User: The target is the bacterial phosphoribosylformylglycinamidine synthase subunit PurS: MAYTAKIKVTLRQSILDVQGKAVEHALLNLGYGSVGSARIGKYIEVSINEDDALAAERICNEICLKLLSNPVMENYSFELEKA

The starting nanobody, numbered sequentially along its chain, is: EVQLVESGGGLVQPGGSLRLSCAASGFTFSDYPMSWVRQAPGKGLEWIGKINKFDTEFLNPSLKSLVTISRDNSKNTLYLQMNSLRAEDTATYYCARGKRYGFYGGDNILADLDYWGQGTTVTVSS

Here is the predicted structure of the unmutated complex.
Amino acid sequence: MAYTAKIKVTLRQSILDVQGKAVEHALLNLGYGSVGSARIGKYIEVSINEDDALAAERICNEICLKLLSNPVMENYSFELEKA
Amino acid sequence: EVQLVESGGGLVQPGGSLRLSCAASGFTFSDYPMSWVRQAPGKGLEWIGKINKFDTEFLNPSLKSLVTISRDNSKNTLYLQMNSLRAEDTATYYCARGKRYGFYGGDNILADLDYWGQGTTVTVSS
């Protein structure tokens, strides 16, 4: 187990975040009037068994593009940490 | 204002070792991946490697046995250790800052470097 990929997937800023709007309204109803907006994303951890950091990076990028995000609607970013 | 200042360059004999430093200021150094890039006289830019905020080292495969990249966040300093130096390692060496928060899809290693130092020159000659 060479690397843990710590992945963040979020909607593009131009996309209406219905869940984020619901959270925003709930926070205002609870009395947090300073809250301006909220957006909801996904945090994903993936274990990647590679000895080479560049190889692990390529694998992580591929799985984010092919499965973990919708490239039309979402942005992703990640960091690799040695396990 | 973001500033990156390299130091430690100079004349070194073939087979020798050299450690370059890059002093960073004007941003939260610990949040950013940092890269080393070099340019030999008359040649294009060659990416040497990067180190992310978790100290994970990503090295150019052609150089990985010869270099080590490290960082000291308490001193806002990036380091490049070079060993077994050869004449072909003669170049100007640049420190550069990558995008905050890691790798983004579609990233190009060199194109994602937003601030560059002025460089330090290393000459390897007998």
């Amino acid at each position: 187990m060479a690397y843990t990929a710590k992945i963040k997937v979020t909607l593009r800023q131009s996309i209406l975040d219905v869940q984020g709007k619901a959270v925003e309204h709930a926070l205002l109803n609870l009395g947090y009037g300073s809250v301006g907006s909220a957006r909801i994303g996904k945090y994903i951890e993936v274990s990647i068994n590679e000895d080479d950091a560049l190889a692990a990076e390529r694998i992580c990028n591929e799985i984010c593009l092919k499965l973990l995000s919708n490239p039309v609607m979402e942005n992703y970013s990640f960091e690799l940490e040695k396990a | 204002e973001v500033q990156l200042v390299e130091s430690g360059g100079g004349l070194v004999q073939p087979g020798g070792s050299l450690r370059l430093s890059c002093a960073a200021s004007g941003f939260t150094f610990s949040d950013y991946p940092m890269s080393w890039v070099r340019q030999a006289p008359g040649k294009g830019l060659e990416w040497i490697g990067k180190i992310n905020k978790f100290d994970t080292e990503f090295l150019n495969p052609s150089l990985k046995s010869l270099v080590t990249i490290s960082r000291d966040n308490s001193k806002n300093t990036l380091y490049l250790q070079m060993n077994s130096l050869r004449a072909e390692d003669t170049a100007t060496y640049y420190c550069a800052r990558g995008k905050r928060y890691g790798f983004y899809g579609g990233d190009n290693i060199l194109a994602d470097l937003d601030y560059w130092g002025q460089g330090t020159t290393v000459t390897v000659s007998s």

All structures and outcomes here are computed predictions, not measurements.

In round 1, is the binder with asparagine 52 to aspartate and leucine 59 to isoleucine predicted to bind more tightly than its parent, the best design so far?

Expert: No; predicted binding is far weaker, with no reliable pose. The binder's Asn52 hydrogen-bonds to target Glu79 and the Leu80 backbone, so aspartate may bring charge repulsion. Position 59, which only grazes target Leu54, could also contribute.

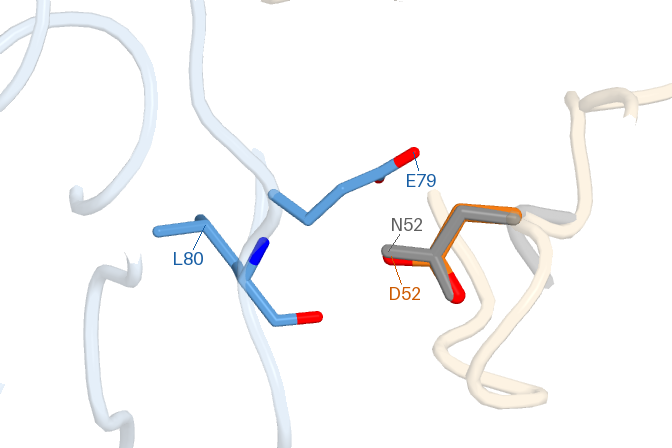
Asparagine 52 to aspartate beside target Glu79 and Leu80, with the old side chain gray, the new orange and target residues blue. These views use one predicted model apiece and draw its polar contacts as dashes; a bond that most other predictions lack is treated as absent in the text.

User: For round 2, rate glycine 102 to isoleucine with phenylalanine 103 to tyrosine as positive, negative or null for predicted affinity.

Expert: Null, by prediction, so the parent stays. Tyr103 packs against target Tyr76 and its backbone hydrogen-bonds to Asn61, both barely reached before, while binder position 102 remains peripheral. The added contacts bring no evident benefit.

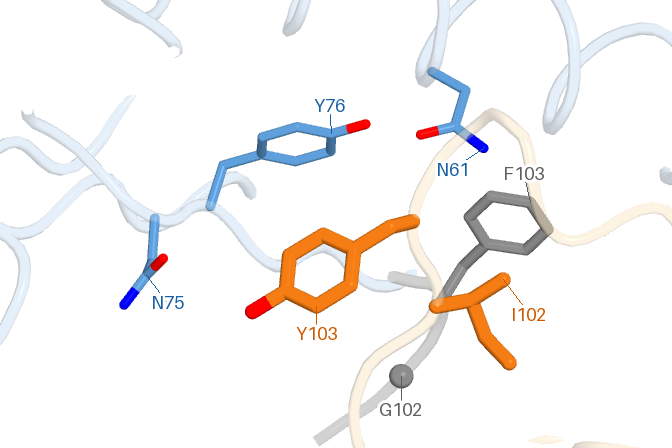
Glycine 102 to isoleucine and phenylalanine 103 to tyrosine, with target Asn61 and Tyr76.

User: In round 3, do phenylalanine 54 to serine and glutamate 57 to aspartate improve recognition?

Expert: No; modelled recognition is unaffected, and neither is kept. Phe54 lies against target Lys6, Glu79 and Glu81, whereas serine hydrogen-bonds to both glutamates. The binder's Asp57 gains a salt bridge to target Lys82. Polar contacts may simply offset the lost ring.

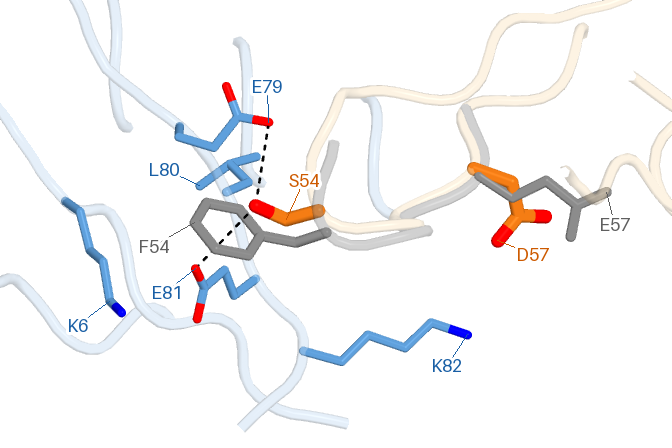
Phenylalanine 54 to serine and glutamate 57 to aspartate, with target Glu79, Glu81 and Lys82.

User: Round 4 combines asparagine 52 to arginine, phenylalanine 58 to threonine, leucine 59 to tyrosine and phenylalanine 103 to leucine. Is weaker binding predicted?

Expert: Yes, far weaker binding is predicted, without a credible pose. Both Asn52 and Phe58 are replaced, the latter covering target Ala53, Leu54, Glu57 and Leu80. These seem likelier causes than binder positions 59 and 103, which hardly make contact.

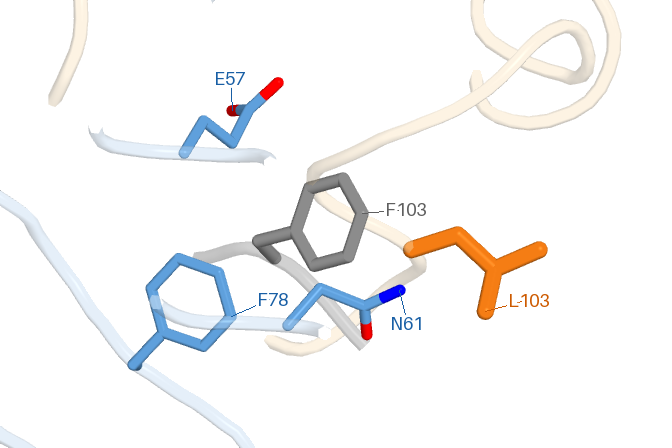
Phenylalanine 103 to leucine, with target Glu57, Asn61 and Phe78.

User: In round 5, do threonine 56 to isoleucine, phenylalanine 58 to alanine and leucine 59 to tyrosine tighten predicted binding?

Expert: No; computed binding is much weaker, and the placement is uncertain. Thr56 rests on target Tyr3 and hydrogen-bonds to the Leu80 backbone. Isoleucine lacks its hydroxyl, and alanine removes the broad Phe58 contact, though neither effect is isolated.

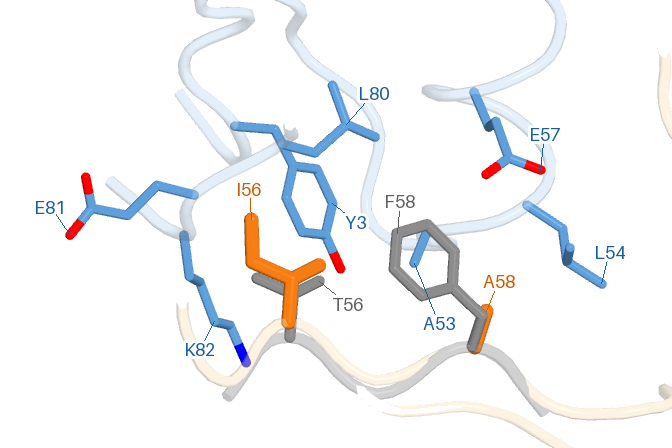
Threonine 56 to isoleucine and phenylalanine 58 to alanine, with target Tyr3, Leu54 and Leu80.

User: For round 6, rate asparagine 52 to tyrosine with glutamate 57 to methionine.

Expert: Strongly negative, by prediction, with no dependable pose. The binder's Glu57 only brushes target Ala53, so suspicion falls on position 52, where a bulky ring probably cannot reproduce asparagine's hydrogen bonds to the target strand.

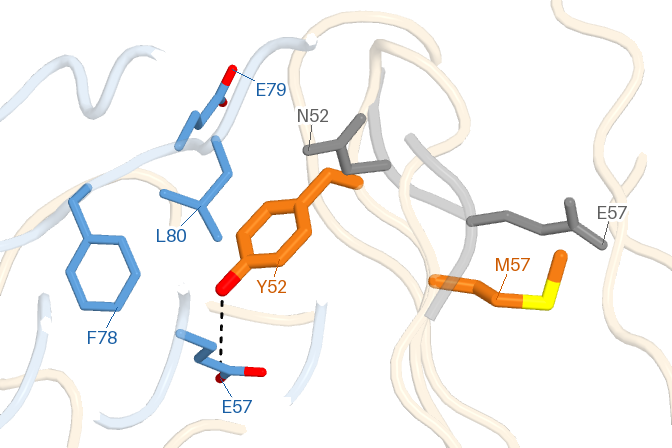
Asparagine 52 to tyrosine and glutamate 57 to methionine, with target Glu79 and Leu80.

User: In round 7, do phenylalanine 54 to isoleucine, phenylalanine 103 to glutamine and tyrosine 104 to glycine improve recognition?

Expert: No; predicted recognition is about the same, and the parent stays. Ile54 still meets target Glu79 and Glu81, Gln103 replaces Tyr104 against target Tyr76, and Lys53 gains a salt bridge to target Glu79. These three rings appear replaceable.

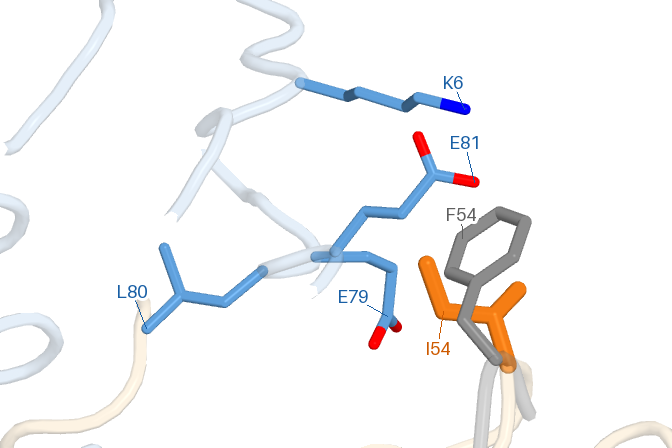
Phenylalanine 54 to isoleucine, with target Lys6, Glu79 and Glu81.

User: Round 8 brings phenylalanine 54 to serine, threonine 56 to phenylalanine and phenylalanine 103 to arginine. Is weaker binding expected?

Expert: Yes, much weaker binding is expected, and no convincing complex emerges. Ser54 is tolerated in round 3, which points toward a ring crowding Thr56's place beside target Tyr3 and Leu80, or toward the new charge at binder position 103.

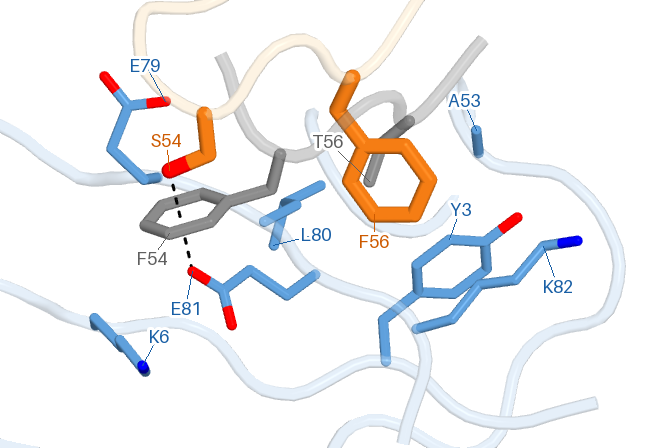
Threonine 56 to phenylalanine and phenylalanine 54 to serine, with target Tyr3, Leu80 and Glu81.

User: In round 9, do arginine 100 to glutamate, glycine 102 to arginine, glycine 105 to leucine and isoleucine 109 to tyrosine tighten modelled binding?

Expert: Yes, predicted binding is tighter, and this becomes the parent. Tyr109 newly reaches target Leu54, Arg102 only skims target Ser77, and Glu100 and Leu105 make no lasting contact. Elsewhere, Tyr104 gains packing against target Glu57, and Asp107 a salt bridge to target Arg58. Together the substitutions may reseat CDR3 against the target helix.

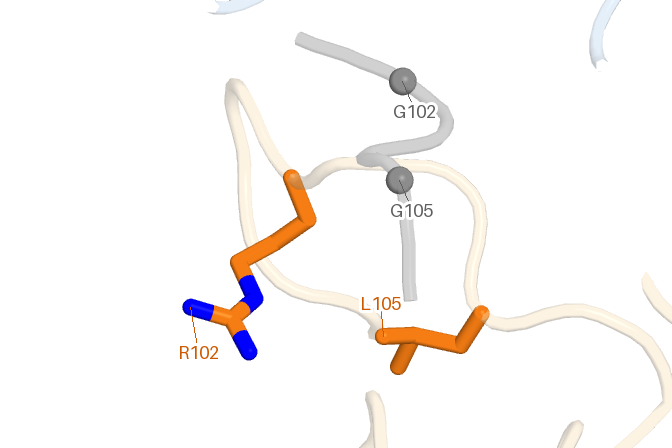
Glycine 102 to arginine and glycine 105 to leucine, with the old binder laid onto the new pose.

User: For round 10, rate phenylalanine 54 to glutamate with phenylalanine 58 to tryptophan.

Expert: Strongly negative in the prediction, leaving no trustworthy pose. Glu54 would put an acid beside target Glu79 and Glu81, while tryptophan may overfill Phe58's site between helix and strand. Either could be responsible.

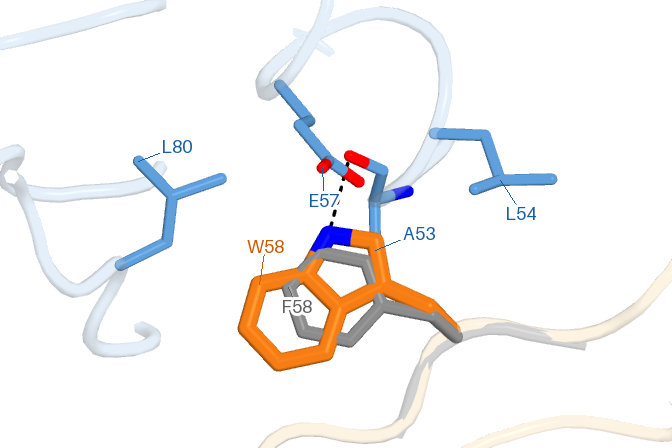
Phenylalanine 58 to tryptophan, with target Ala53, Leu54, Glu57 and Leu80.

User: In round 11, do phenylalanine 54 to alanine, phenylalanine 103 to isoleucine and tyrosine 104 to serine improve recognition?

Expert: No; computed recognition is unaffected, so none is kept. Ala54 retains only target Glu81, and Ser104 gives up packing against target Glu57, Asn61 and Phe78. Possibly in compensation, residue 103 shifts from target Asn75 to Phe78, and the binder's Leu105 reaches target Leu65.

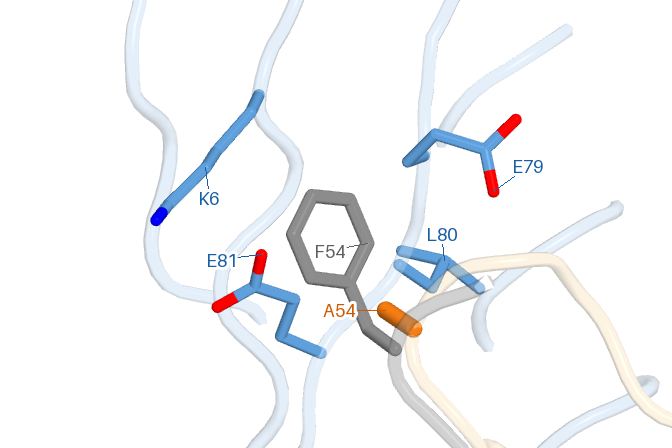
Phenylalanine 54 to alanine, with target Lys6, Glu79 and Glu81.

User: Round 12 pairs threonine 56 to valine with phenylalanine 103 to tyrosine. Is weaker binding predicted?

Expert: No, comparable binding is predicted, and the parent stays. Val56 loses the hydrogen bond to target Leu80 but sits against Tyr3 and Glu81, suggesting that size matters more here than the hydroxyl. The binder's Tyr103 leaves target Asn75 and just grazes Tyr76.

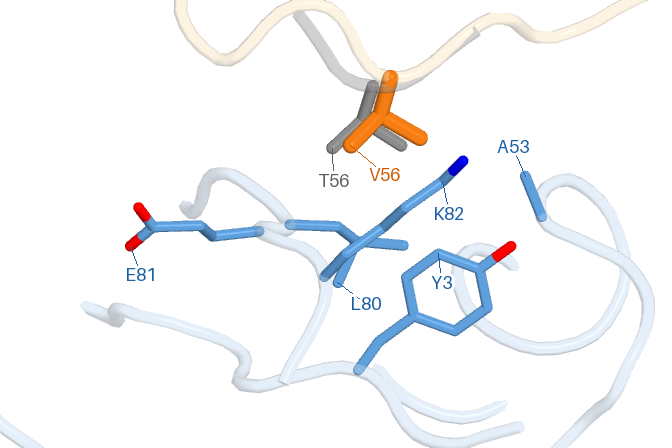
Threonine 56 to valine, with target Tyr3, Leu80 and Glu81.

User: In round 13, do tyrosine 101 to aspartate, arginine 102 to histidine and tyrosine 109 to arginine tighten predicted binding?

Expert: Yes, modelled binding is tighter, and all three carry forward. Where arginine barely made contact, His102 hydrogen-bonds to target Glu57, pairs backbone to backbone with Phe78, and packs against Phe78 and Glu79. The binder's Arg109 trades target Leu54 for a salt bridge to Glu57, while its Asp101 makes no stable contact. These gains apparently outweigh the salt bridges lost by binder Lys50 and Asp107.

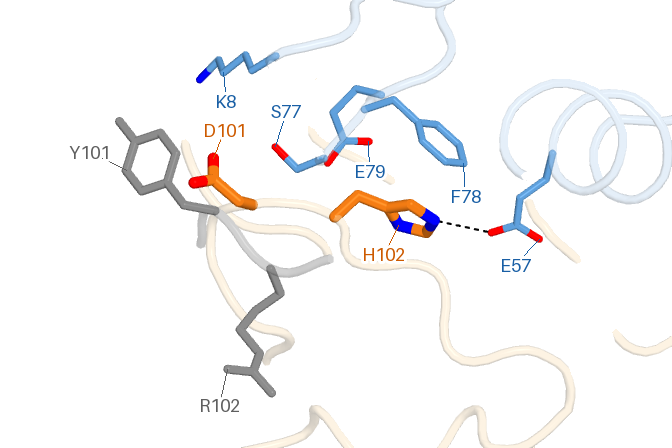
Arginine 102 to histidine and tyrosine 101 to aspartate, with target Glu57, Phe78 and Glu79.

User: For round 14, rate threonine 56 to tyrosine, histidine 102 to tyrosine and arginine 109 to valine.

Expert: Strongly negative, as computed, with no settled pose. Valine cannot keep the salt bridge to target Glu57, and the larger tyrosines may disrupt Thr56's and His102's bonds to the target strand. Their shares cannot be separated.

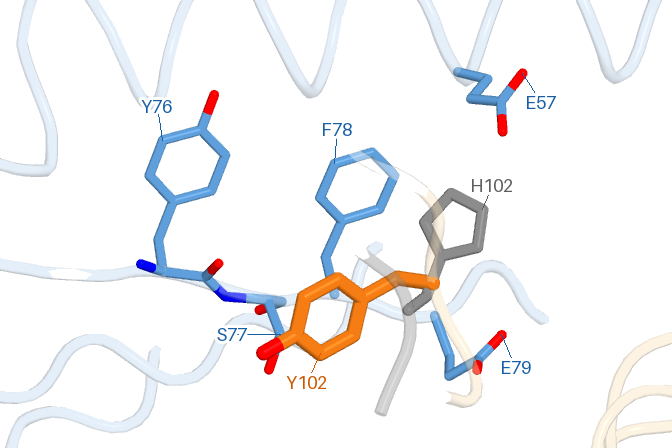
Histidine 102 to tyrosine, with target Glu57, Phe78 and Glu79.

User: In round 15, do phenylalanine 54 to proline, tyrosine 104 to glutamine and arginine 109 to tyrosine improve recognition?

Expert: No, predicted recognition worsens sharply, and the binder cannot be reliably placed. Proline may distort CDR2 near Asn52. The variant also loses Arg109's charge pairing with target Glu57 and Tyr104's ring against the target helix.

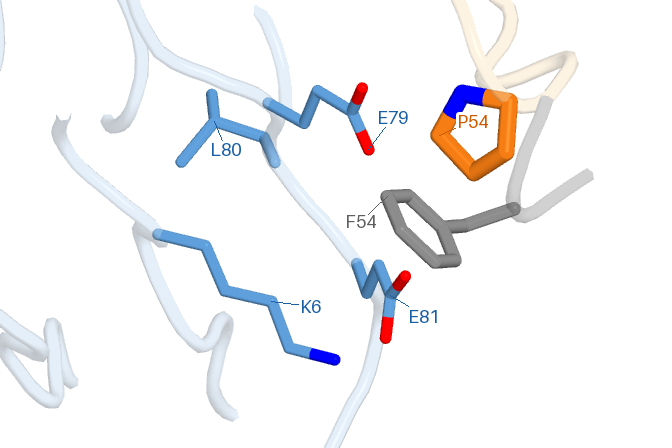
Phenylalanine 54 to proline, with target Lys6, Glu79 and Glu81.

User: Round 16 combines phenylalanine 54 to tyrosine, threonine 56 to valine, phenylalanine 58 to leucine and histidine 102 to isoleucine. Is weaker binding expected?

Expert: Yes, far weaker binding is expected. Tyr54 keeps phenylalanine's contacts, and Val56 is tolerated in round 12. Likelier causes are Leu58, which falls short of target Leu80, and Ile102, which loses the hydrogen bonds to target Glu57 and Phe78.

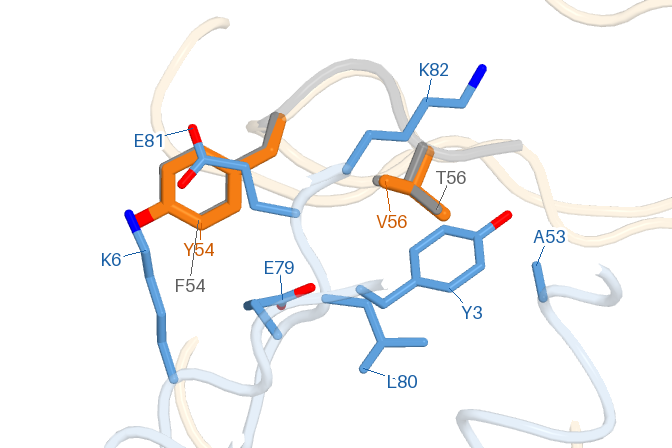
Threonine 56 to valine and phenylalanine 54 to tyrosine, with target Tyr3, Lys6 and Glu81.

User: In round 17, do proline 33 to arginine and aspartate 101 to tyrosine tighten computed binding?

Expert: Yes, tighter binding is predicted, making this the parent. Neither old residue holds a steady contact, whereas Arg33 forms a salt bridge with target Glu79 and Tyr101 lies against target Asn75. The binder's Lys50 regains target Glu57 as His102 releases it, and framework Trp47 meets target Leu54. Greater positive charge plausibly suits this acidic surface.

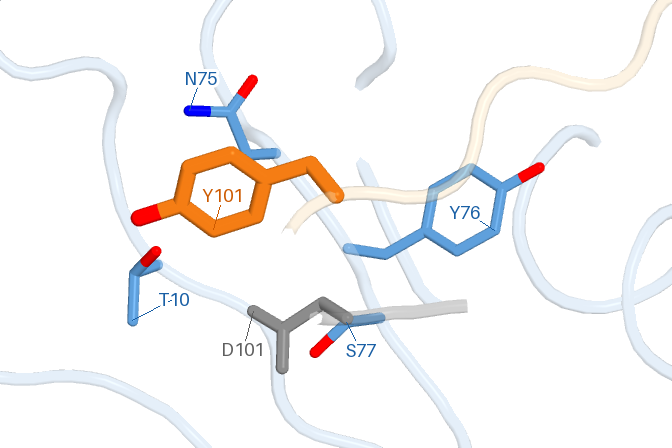
Aspartate 101 to tyrosine, with target Thr10, Asn75, Tyr76 and Ser77.

User: For round 18, rate arginine 33 to tyrosine with tyrosine 101 to serine.

Expert: Negative, by prediction, so the parent stays. Tyr33 offers target Glu79 a hydrogen bond in place of a salt bridge, and Ser101 no longer reaches target Asn75. His102 also loses its contacts with target Tyr76 and Ser77, suggesting a looser hold on the strand.

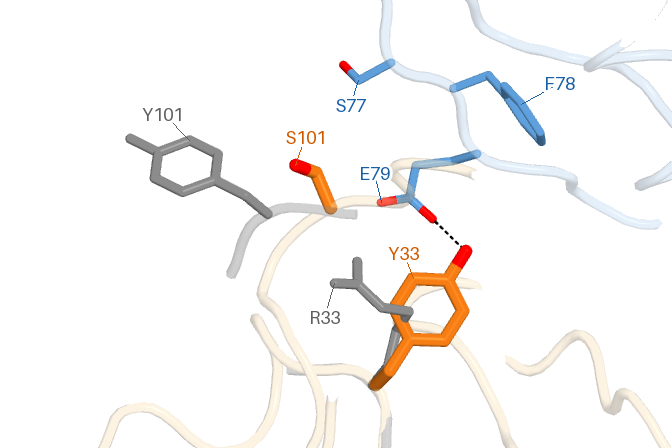
Arginine 33 to tyrosine and tyrosine 101 to serine, with target Ser77, Phe78 and Glu79.

User: Which design ranks best, and what does this target want?

Expert: The round 17 design, which builds on rounds 9 and 13, is predicted to bind far better than the start, with moderate confidence in its interface: EVQLVESGGGLVQPGGSLRLSCAASGFTFSDYRMSWVRQAPGKGLEWIGKINKFDTEFLNPSLKSLVTISRDNSKNTLYLQMNSLRAEDTATYYCARGKEYHFYLGDNRLADLDYWGQGTTVTVSS

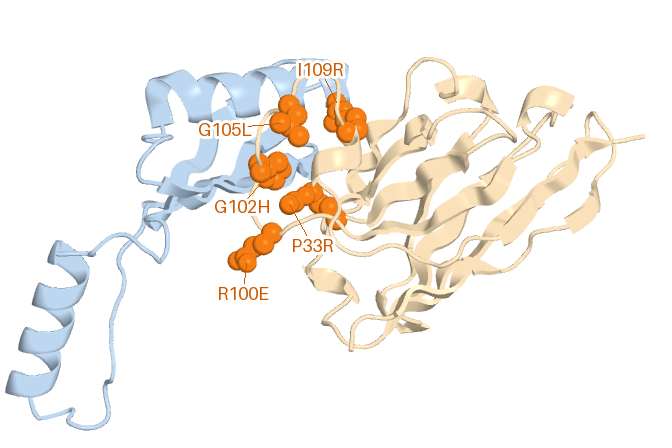
The final complex, with the target pale blue, the binder pale orange and side chains differing from the start as orange spheres.

The predictions favor a binder that holds both the target strand from Asn75 to Glu81 and the helix around Leu54 and Glu57. In CDR2, that means Asn52 for hydrogen bonds to the strand, a compact threonine or valine at 56, and Phe58 spanning helix and strand. In CDR3, they favor His102 pairing with the strand backbone and Tyr101 packing beside it. They also favor positive side chains facing the acids: Arg33 at target Glu79, and Lys50 and Arg109 at target Glu57.

Binder positions 54, 103 and 104 are more permissive. The predictions argue against replacing Asn52 or Phe58, putting a ring at 56, placing glutamate or proline at 54, or giving up Arg33, His102 or Arg109. Since every round combines substitutions, each of these preferences remains an inference.